# Editing a minibinder against an Alicyclobacillus histidine phosphatase family protein

The target is a histidine phosphatase family protein from *Alicyclobacillus*: MKIHLLRHGQTDWNLGGRVQGQKDVPLNQTGKQQIIRFSTRVEYPYSLVVTSPLRRAVQSAELCSVWLGLPLVKESLFAERAFGIFEGLRKDEVYKQFQIADIEMLDKFPSVERMSSFRERLEAGLRRLTKQYSEERILLVTHGSVIRLLTMMTRTASTKSTQITRIDDFPPIVANGSVVEIDIS

The starting minibinder is: MSEDDERYRRIFEELRKELKRLAEEHPELKPDIAIILEALEDPVVFRRAPRNLREFLEVLLRIYEE

Predicted starting complex, target first:
Amino acid sequence: MKIHLLRHGQTDWNLGGRVQGQKDVPLNQTGKQQIIRFSTRVEYPYSLVVTSPLRRAVQSAELCSVWLGLPLVKESLFAERAFGIFEGLRKDEVYKQFQIADIEMLDKFPSVERMSSFRERLEAGLRRLTKQYSEERILLVTHGSVIRLLTMMTRTASTKSTQITRIDDFPPIVANGSVVEIDIS
Amino acid sequence: MSEDDERYRRIFEELRKELKRLAEEHPELKPDIAIILEALEDPVVFRRAPRNLREFLEVLLRIYEE
């Protein structure tokens, strides 16, 4: 089963280099335009739009689904990784203060969603899509960390969600408004 | 030029006029409408777009008002 993953359009926190997590930041003007450009260029015959419930994803999905004339369903299991107390902080300052190279390395902090828990809910989300929508050509509107982990889970077959993976082993981060294909066969 | 191509051209010209009118009524949408107009110059995009365009603009306005 092939699924296309759309990263929501830009927000002001993307522009400002801030950790977003589950803070409900809306699209900015550039973000809306990115989704318009994506929607007008779609050639793939999607049949269903599935979205994270976070506002930036919902706004992106509403624009896409109406342009394409498709049904839209929310799935909370595809919300962005929660970063707790770090949400709203500048990434460059967090990286310097904690001497980390990647935001996903904040796993040890109490309010940050553990990588193992994050992986488990994404696996459950994929199982739900496979079970409920096996005949659909899905556009899943979601977030940066979600796309990174889903891509790793389907390309490298890594089962070690709590282990630190080298940064160069992670898939490239897609731009806002860009699409990645995964295969969950 | 086929008869279908001429029909699409006439429909596109009417749509273009409507979009420009809406841009004057809603100046905040001018940049967005410009992107849509540019995309609609591709006949493939145009053939797929017209059924949803009014509804799309209504959603876009609602999102701007949020």

Every structure and binding effect here is a computer prediction, not a measurement.

## Trial 1: I63→R

With I63→R, the binder is predicted to hold the target far more loosely. In the parent, here the starting design, I63 sits on helix 3 and packs against the target's K32, Q59 and L63. The variant has no reliable pose to inspect, but arginine plausibly suits this spot poorly, bringing a positive charge next to a lysine and a greasy leucine. The edit is dropped.

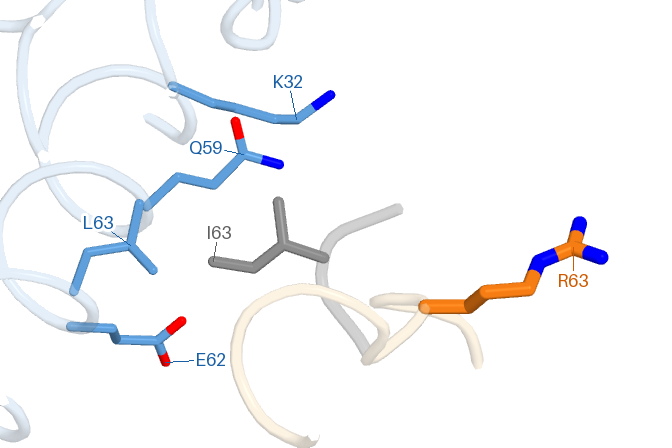
I63→R laid onto the parent's pose, with the old side chain in gray, the new one in orange and the target's K32, Q59, E62 and L63 in blue. Each close-up shows one of several predicted models, with close polar atoms joined by dashes; a bond that most other predictions lack is treated as absent in the text.

## Trial 2: E55→K

After E55→K, the binder is expected to bind about as before. Both side chains rest against the target's V66 from helix 3. Glutamate and lysine each have a hydrocarbon stem, so the contact may depend on that stem more than on the charge at its tip. The parent keeps E55.

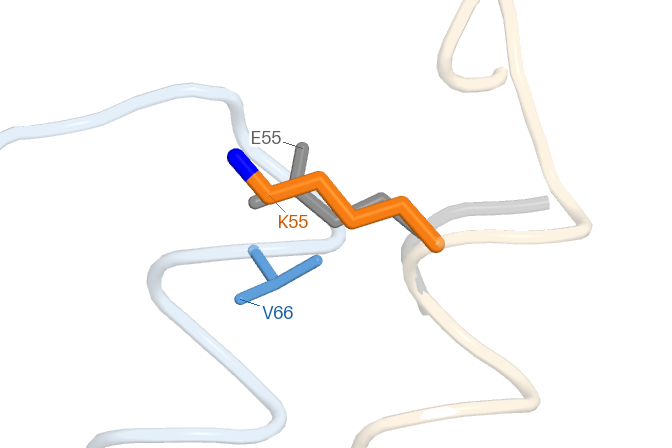
E55→K beside the target's V66.

## Trial 3: E28→K

In predicted binding, E28→K puts the binder ahead of the parent. E28, on helix 2, only grazes the target's Q29, whereas K28 makes a hydrogen bond to it involving the backbone. Elsewhere, the binder's R48 gains a hydrogen bond to the backbone of target V42, and its D32 loses one to Q29. The benefit may come from this small resettling of the interface. The variant becomes the parent.

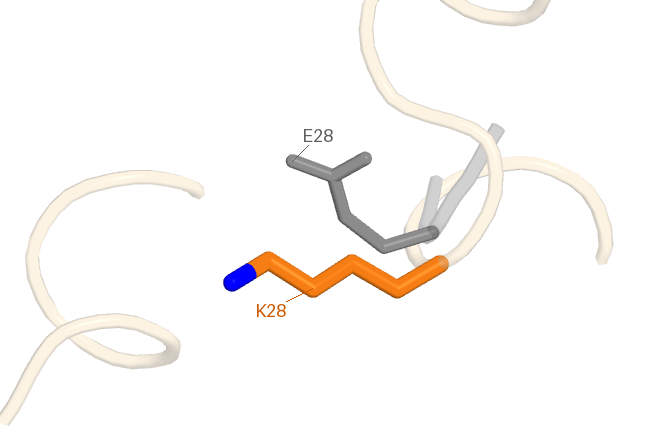
E28→K, with no target residue near enough to be drawn.

## Trial 4: D32→G

D32→G loosens the modelled grip on the target. In this parent, D32 on helix 2 hydrogen-bonds to the target's Q33 and packs against its I36. Glycine, with no side chain, hardly reaches I36. The binder's V45 also loses contact with target T40, and its F56 with target I36. Those losses could explain the decline in this setting, and D32 stays.

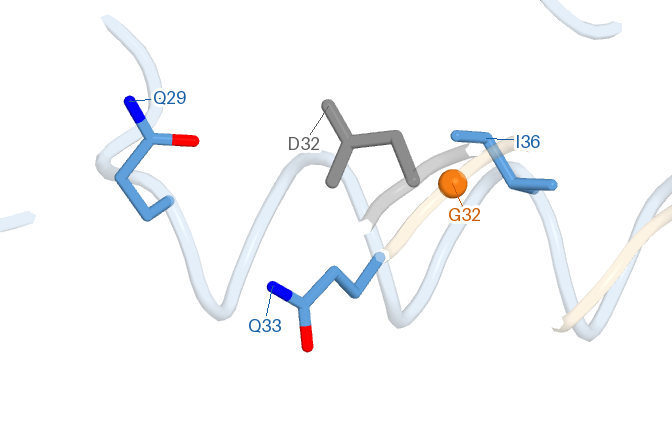
D32→G with the target's Q29, Q33 and I36.

## Trial 5: R16→K, P31→G and E41→K

After R16→K, P31→G and E41→K, the binder is predicted to bind more loosely. Position 16 on helix 1 and position 41 on helix 2 make no lasting contact with the target, before or after. P31, on helix 2, brushes the target's Q29 and Q33, while glycine brushes only Q33. The binder's V45 also slips off target T40. This trial alone cannot apportion the blame, and none of the edits is kept.

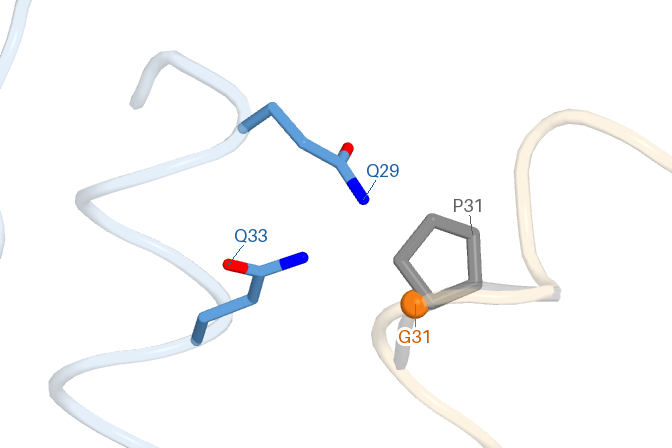
P31→G with the target's Q29 and Q33.

## Trial 6: P31→G

For computed binding, P31→G alone leaves the binder behind the parent. Losing a faint touch on the target's Q29 explains little. Proline restricts the backbone and glycine frees it, so the ring may help hold this part of helix 2 in shape. This edit could be enough to account for the previous result. P31 stays.

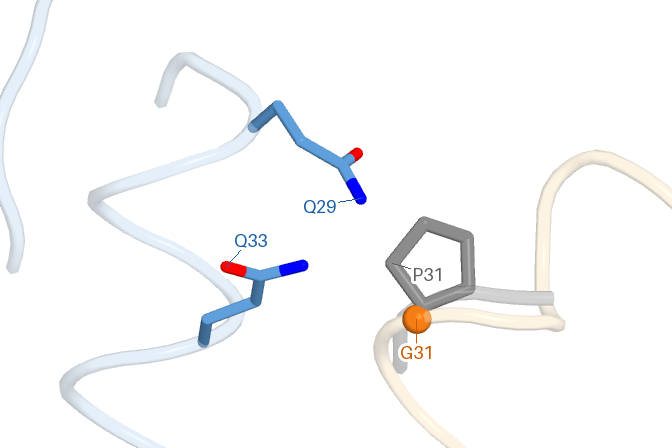
P31→G as a single edit, near the target's Q29 and Q33.

## Trial 7: E3→F, D5→P and P31→G

With E3→F, D5→P and P31→G, predicted binding weakens. Positions 3 and 5, early in helix 1, have no stable contact with the target in either form. G31 again keeps only a slight touch on the target's Q33. The helix 1 edits do not make up for the glycine, and the parent stands.

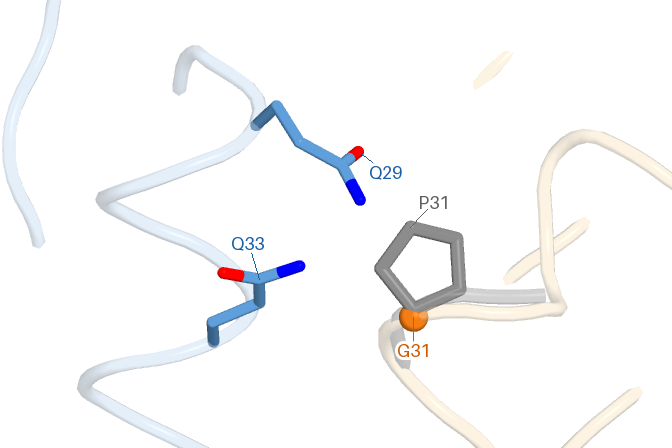
P31→G in this triple variant, beside the target's Q29 and Q33.

## Trial 8: F56→Q, I63→V and Y64→A

After F56→Q, I63→V and Y64→A, the binder is expected to bind far more loosely. All three sit on helix 3. In the parent, F56 packs against the target's I36, L63 and W67, and I63 against its K32, Q59 and L63. Y64 hydrogen-bonds to target Q29 and leans on K32.

The variant finds no convincing pose. Making one residue polar and shrinking two others probably removes too much hydrophobic surface, though their separate costs are unknown. All three edits are discarded.

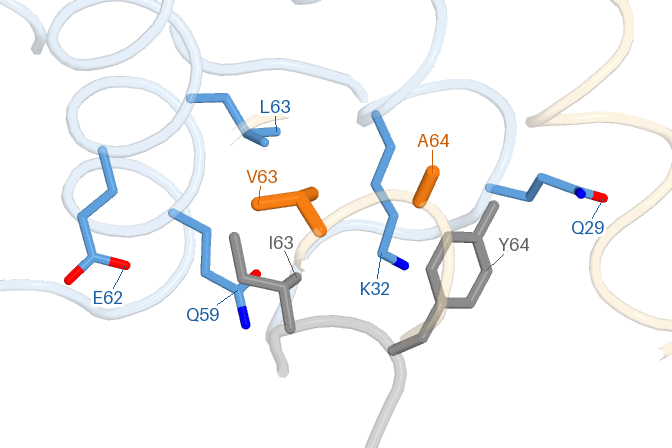
I63→V and Y64→A laid onto the parent's pose, with the target's Q29, K32, Q59, E62 and L63.

## Trial 9: E3→F and K17→P

As a predicted binder, the variant with E3→F and K17→P falls far below the parent. Neither helix 1 position holds a contact with the target, yet the binder's Y64 loses its hydrogen bond to target Q29. Proline cannot donate the backbone hydrogen bond that the middle of a helix needs, so P17 may distort the fold. It is the likelier culprit, but is not tested alone. Neither edit is kept.

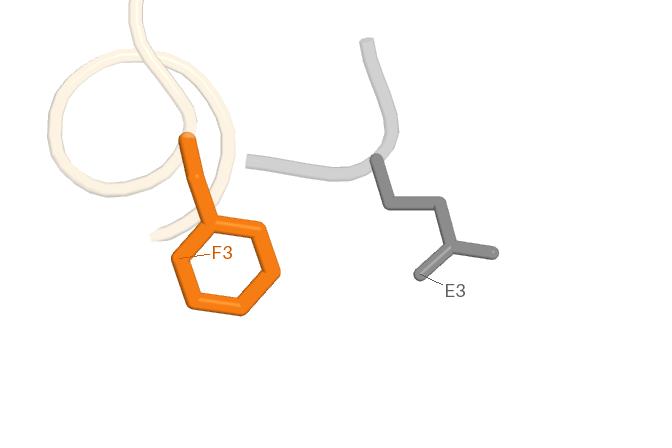
E3→F, with the old binder laid onto the new pose and no target residue close enough to show.

## Trial 10: I35→T, R62→N and I63→E

With I35→T, R62→N and I63→E, modelled binding is much looser. The parent's I35, on helix 2, packs against the target's Q33, I36 and R37. On helix 3, its R62 forms a salt bridge with target E62, and its I63 covers target K32, Q59 and L63.

No dependable pose emerges. The edits remove the bridge's positive charge and make two packing residues polar, and any of these could hurt. Both variants with a charge at binder position 63 have fared badly, consistent with a need for hydrophobic packing there. The parent is unchanged.

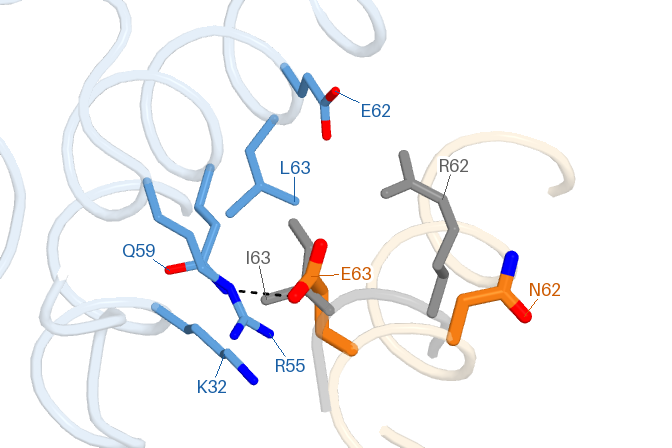
I63→E and R62→N with the target's K32, R55, Q59, E62 and L63.

## Trial 11: L60→I

After L60→I, the binder is predicted to bind far more loosely. L60, on helix 3, reaches the target's K32, I36 and L63, but isoleucine keeps only I36. The binder's V59 picks up target L63, evidently without making up the loss. Isoleucine is just as greasy as leucine but branches closer to the backbone, which suggests that this site is sensitive to shape. L60 stays.

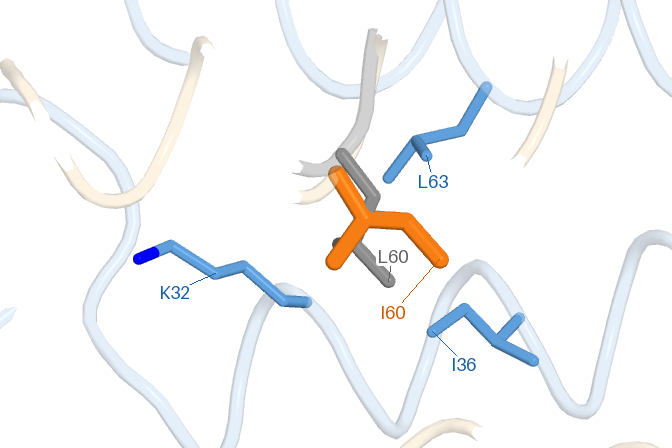
L60→I among the target's K32, I36 and L63.

## Trial 12: E24→R, P31→G and Y64→F

In computed binding, E24→R, P31→G and Y64→F make the binder inferior to the parent. Position 24, on helix 1, has no regular contact with the target. Without tyrosine's hydroxyl, F64 loses the hydrogen bond to target Q29 and only skims Q29 and K32, although the binder's D32 regains its bond to Q29. G31 is already costly in this parent, so the hydroxyl's value remains unclear. The edits are dropped.

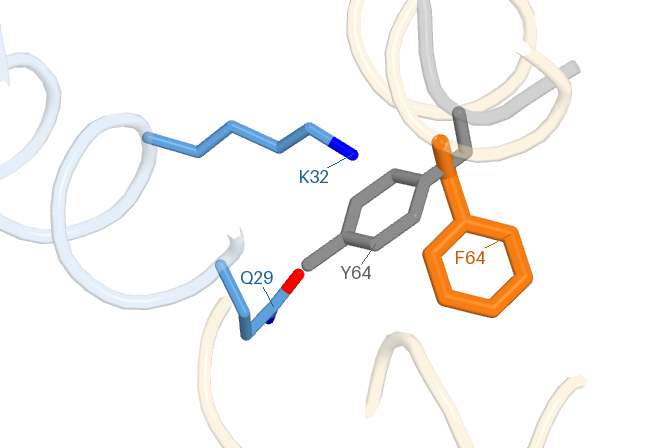
Y64→F beside the target's Q29 and K32.

## Trial 13: L37→I, V44→D and L53→M

With L37→I, V44→D and L53→M, the binder is predicted to hold the target more tightly. Position 37 on helix 2 and position 44 on helix 3 make no persistent target contact. M53, on helix 3, packs against the target's W67 as leucine did, while the binder's I35 loses its contact with target I36.

Flexible methionine may fit the tryptophan ring better, and aspartate may suit a position near the start of a helix. The contacts do not explain the gain, however, and no edit is isolated. All three enter the parent.

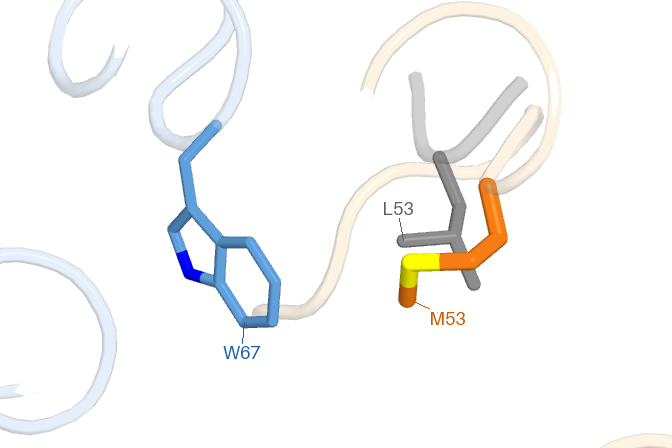
L53→M against the target's W67.

## Trial 14: D32→G, R47→A and P50→Y

After D32→G, R47→A and P50→Y, the binder is expected to bind tighter. G32 gives up aspartate's hydrogen bond to target Q33 and its packing on target I36. On helix 3, position 47 makes no steady contact, and Y50 loses proline's contact with target W67.

Other contacts shift. The binder's P31 now packs on target Q33, its I35 on I36 and its L40 on W67. Meanwhile its V45, R48 and F56 let go of target T40, V42 and I36, respectively. Helix 2 may be settling more snugly. D32→G hurt on its own in an earlier parent, so its effect may depend on context, or its companions may outweigh it. All three are carried forward.

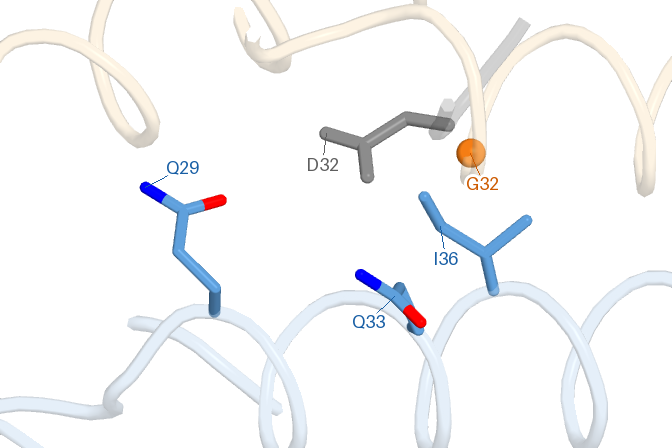
D32→G in this variant, with the target's Q29, Q33 and I36.

## Trial 15: L22→I and P31→G

For predicted binding, L22→I and P31→G leave the binder on par with the parent. Position 22, on helix 1, has no lasting target contact. Glycine reduces P31's packing on target Q33 to a graze, while the binder's K28 picks up a backbone hydrogen bond with Q29. That bond, I22 or the changed parent may offset glycine's earlier cost. Neither edit is adopted.

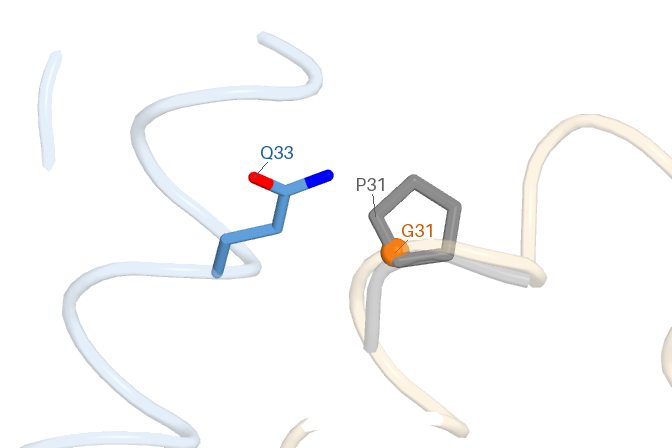
P31→G next to the target's Q33.

## Trial 16: R7→E and E13→A

With R7→E and E13→A, modelled binding tightens. Neither helix 1 position contacts the target steadily, so the interface offers no explanation. Alanine favors helices, and glutamate is often comfortable near a helix's start, so the pair may stabilize the binder itself. Both are kept.

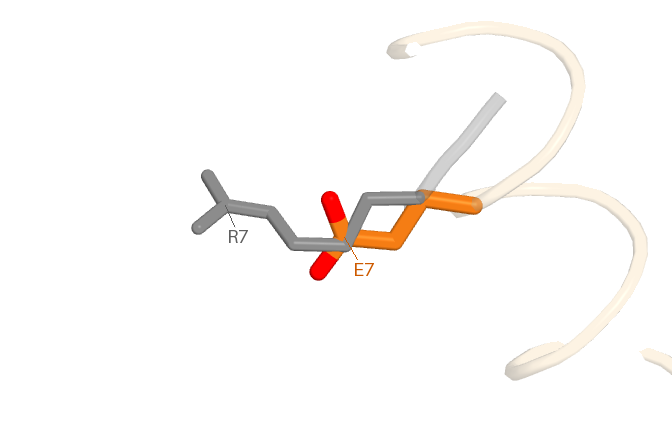
R7→E, with no target residue within drawing range.

## The resulting design

The best design comes from trial 16 and carries R7→E, E13→A, E28→K, D32→G, L37→I, V44→D, R47→A, P50→Y and L53→M. It is predicted to bind far better than the start, with a confidently modelled interface.

Its sequence is: MSEDDEEYRRIFAELRKELKRLAEEHPKLKPGIAIIIEALEDPDVFARAYRNMREFLEVLLRIYEE

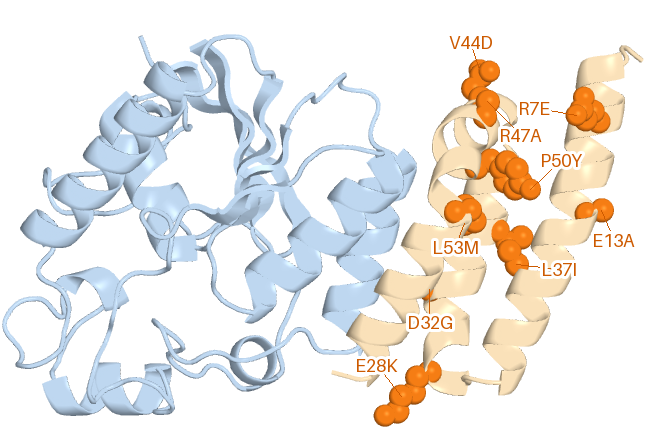
The final complex, with the target in pale blue, the binder in pale orange and side chains that differ from the start as orange spheres.

## What this target wants

The predictions favor hydrophobic side chains on binder helices 2 and 3, covering the target's I36, L63 and W67. The binder's F56, L60 and I63 form the heart of this surface, with leucine strongly preferred over isoleucine at 60. Its I35 packs along target Q33, I36 and R37, while its I36, L40, A49 and M53 gather around target W67.

Polar contacts line the rim. The binder's R62 pairs with target E62, its E66 with target R55 and Q59, and its N52 bonds to the backbone of target W67, though none is tested alone. Lysine is favored over glutamate at binder position 28, near target Q29, and the binder's Y64 rests on Q29 and K32. Binder position 55 accepts either glutamate or lysine.

The predictions argue against charge at binder position 63, against shrinking the core residues or making them polar, and probably against proline midway along helix 1. Proline is the safer choice at binder position 31, while glycine at 32 appears in an improved design only alongside other edits. Positions away from the target deserve care too, since editing them alone can move predicted binding either way.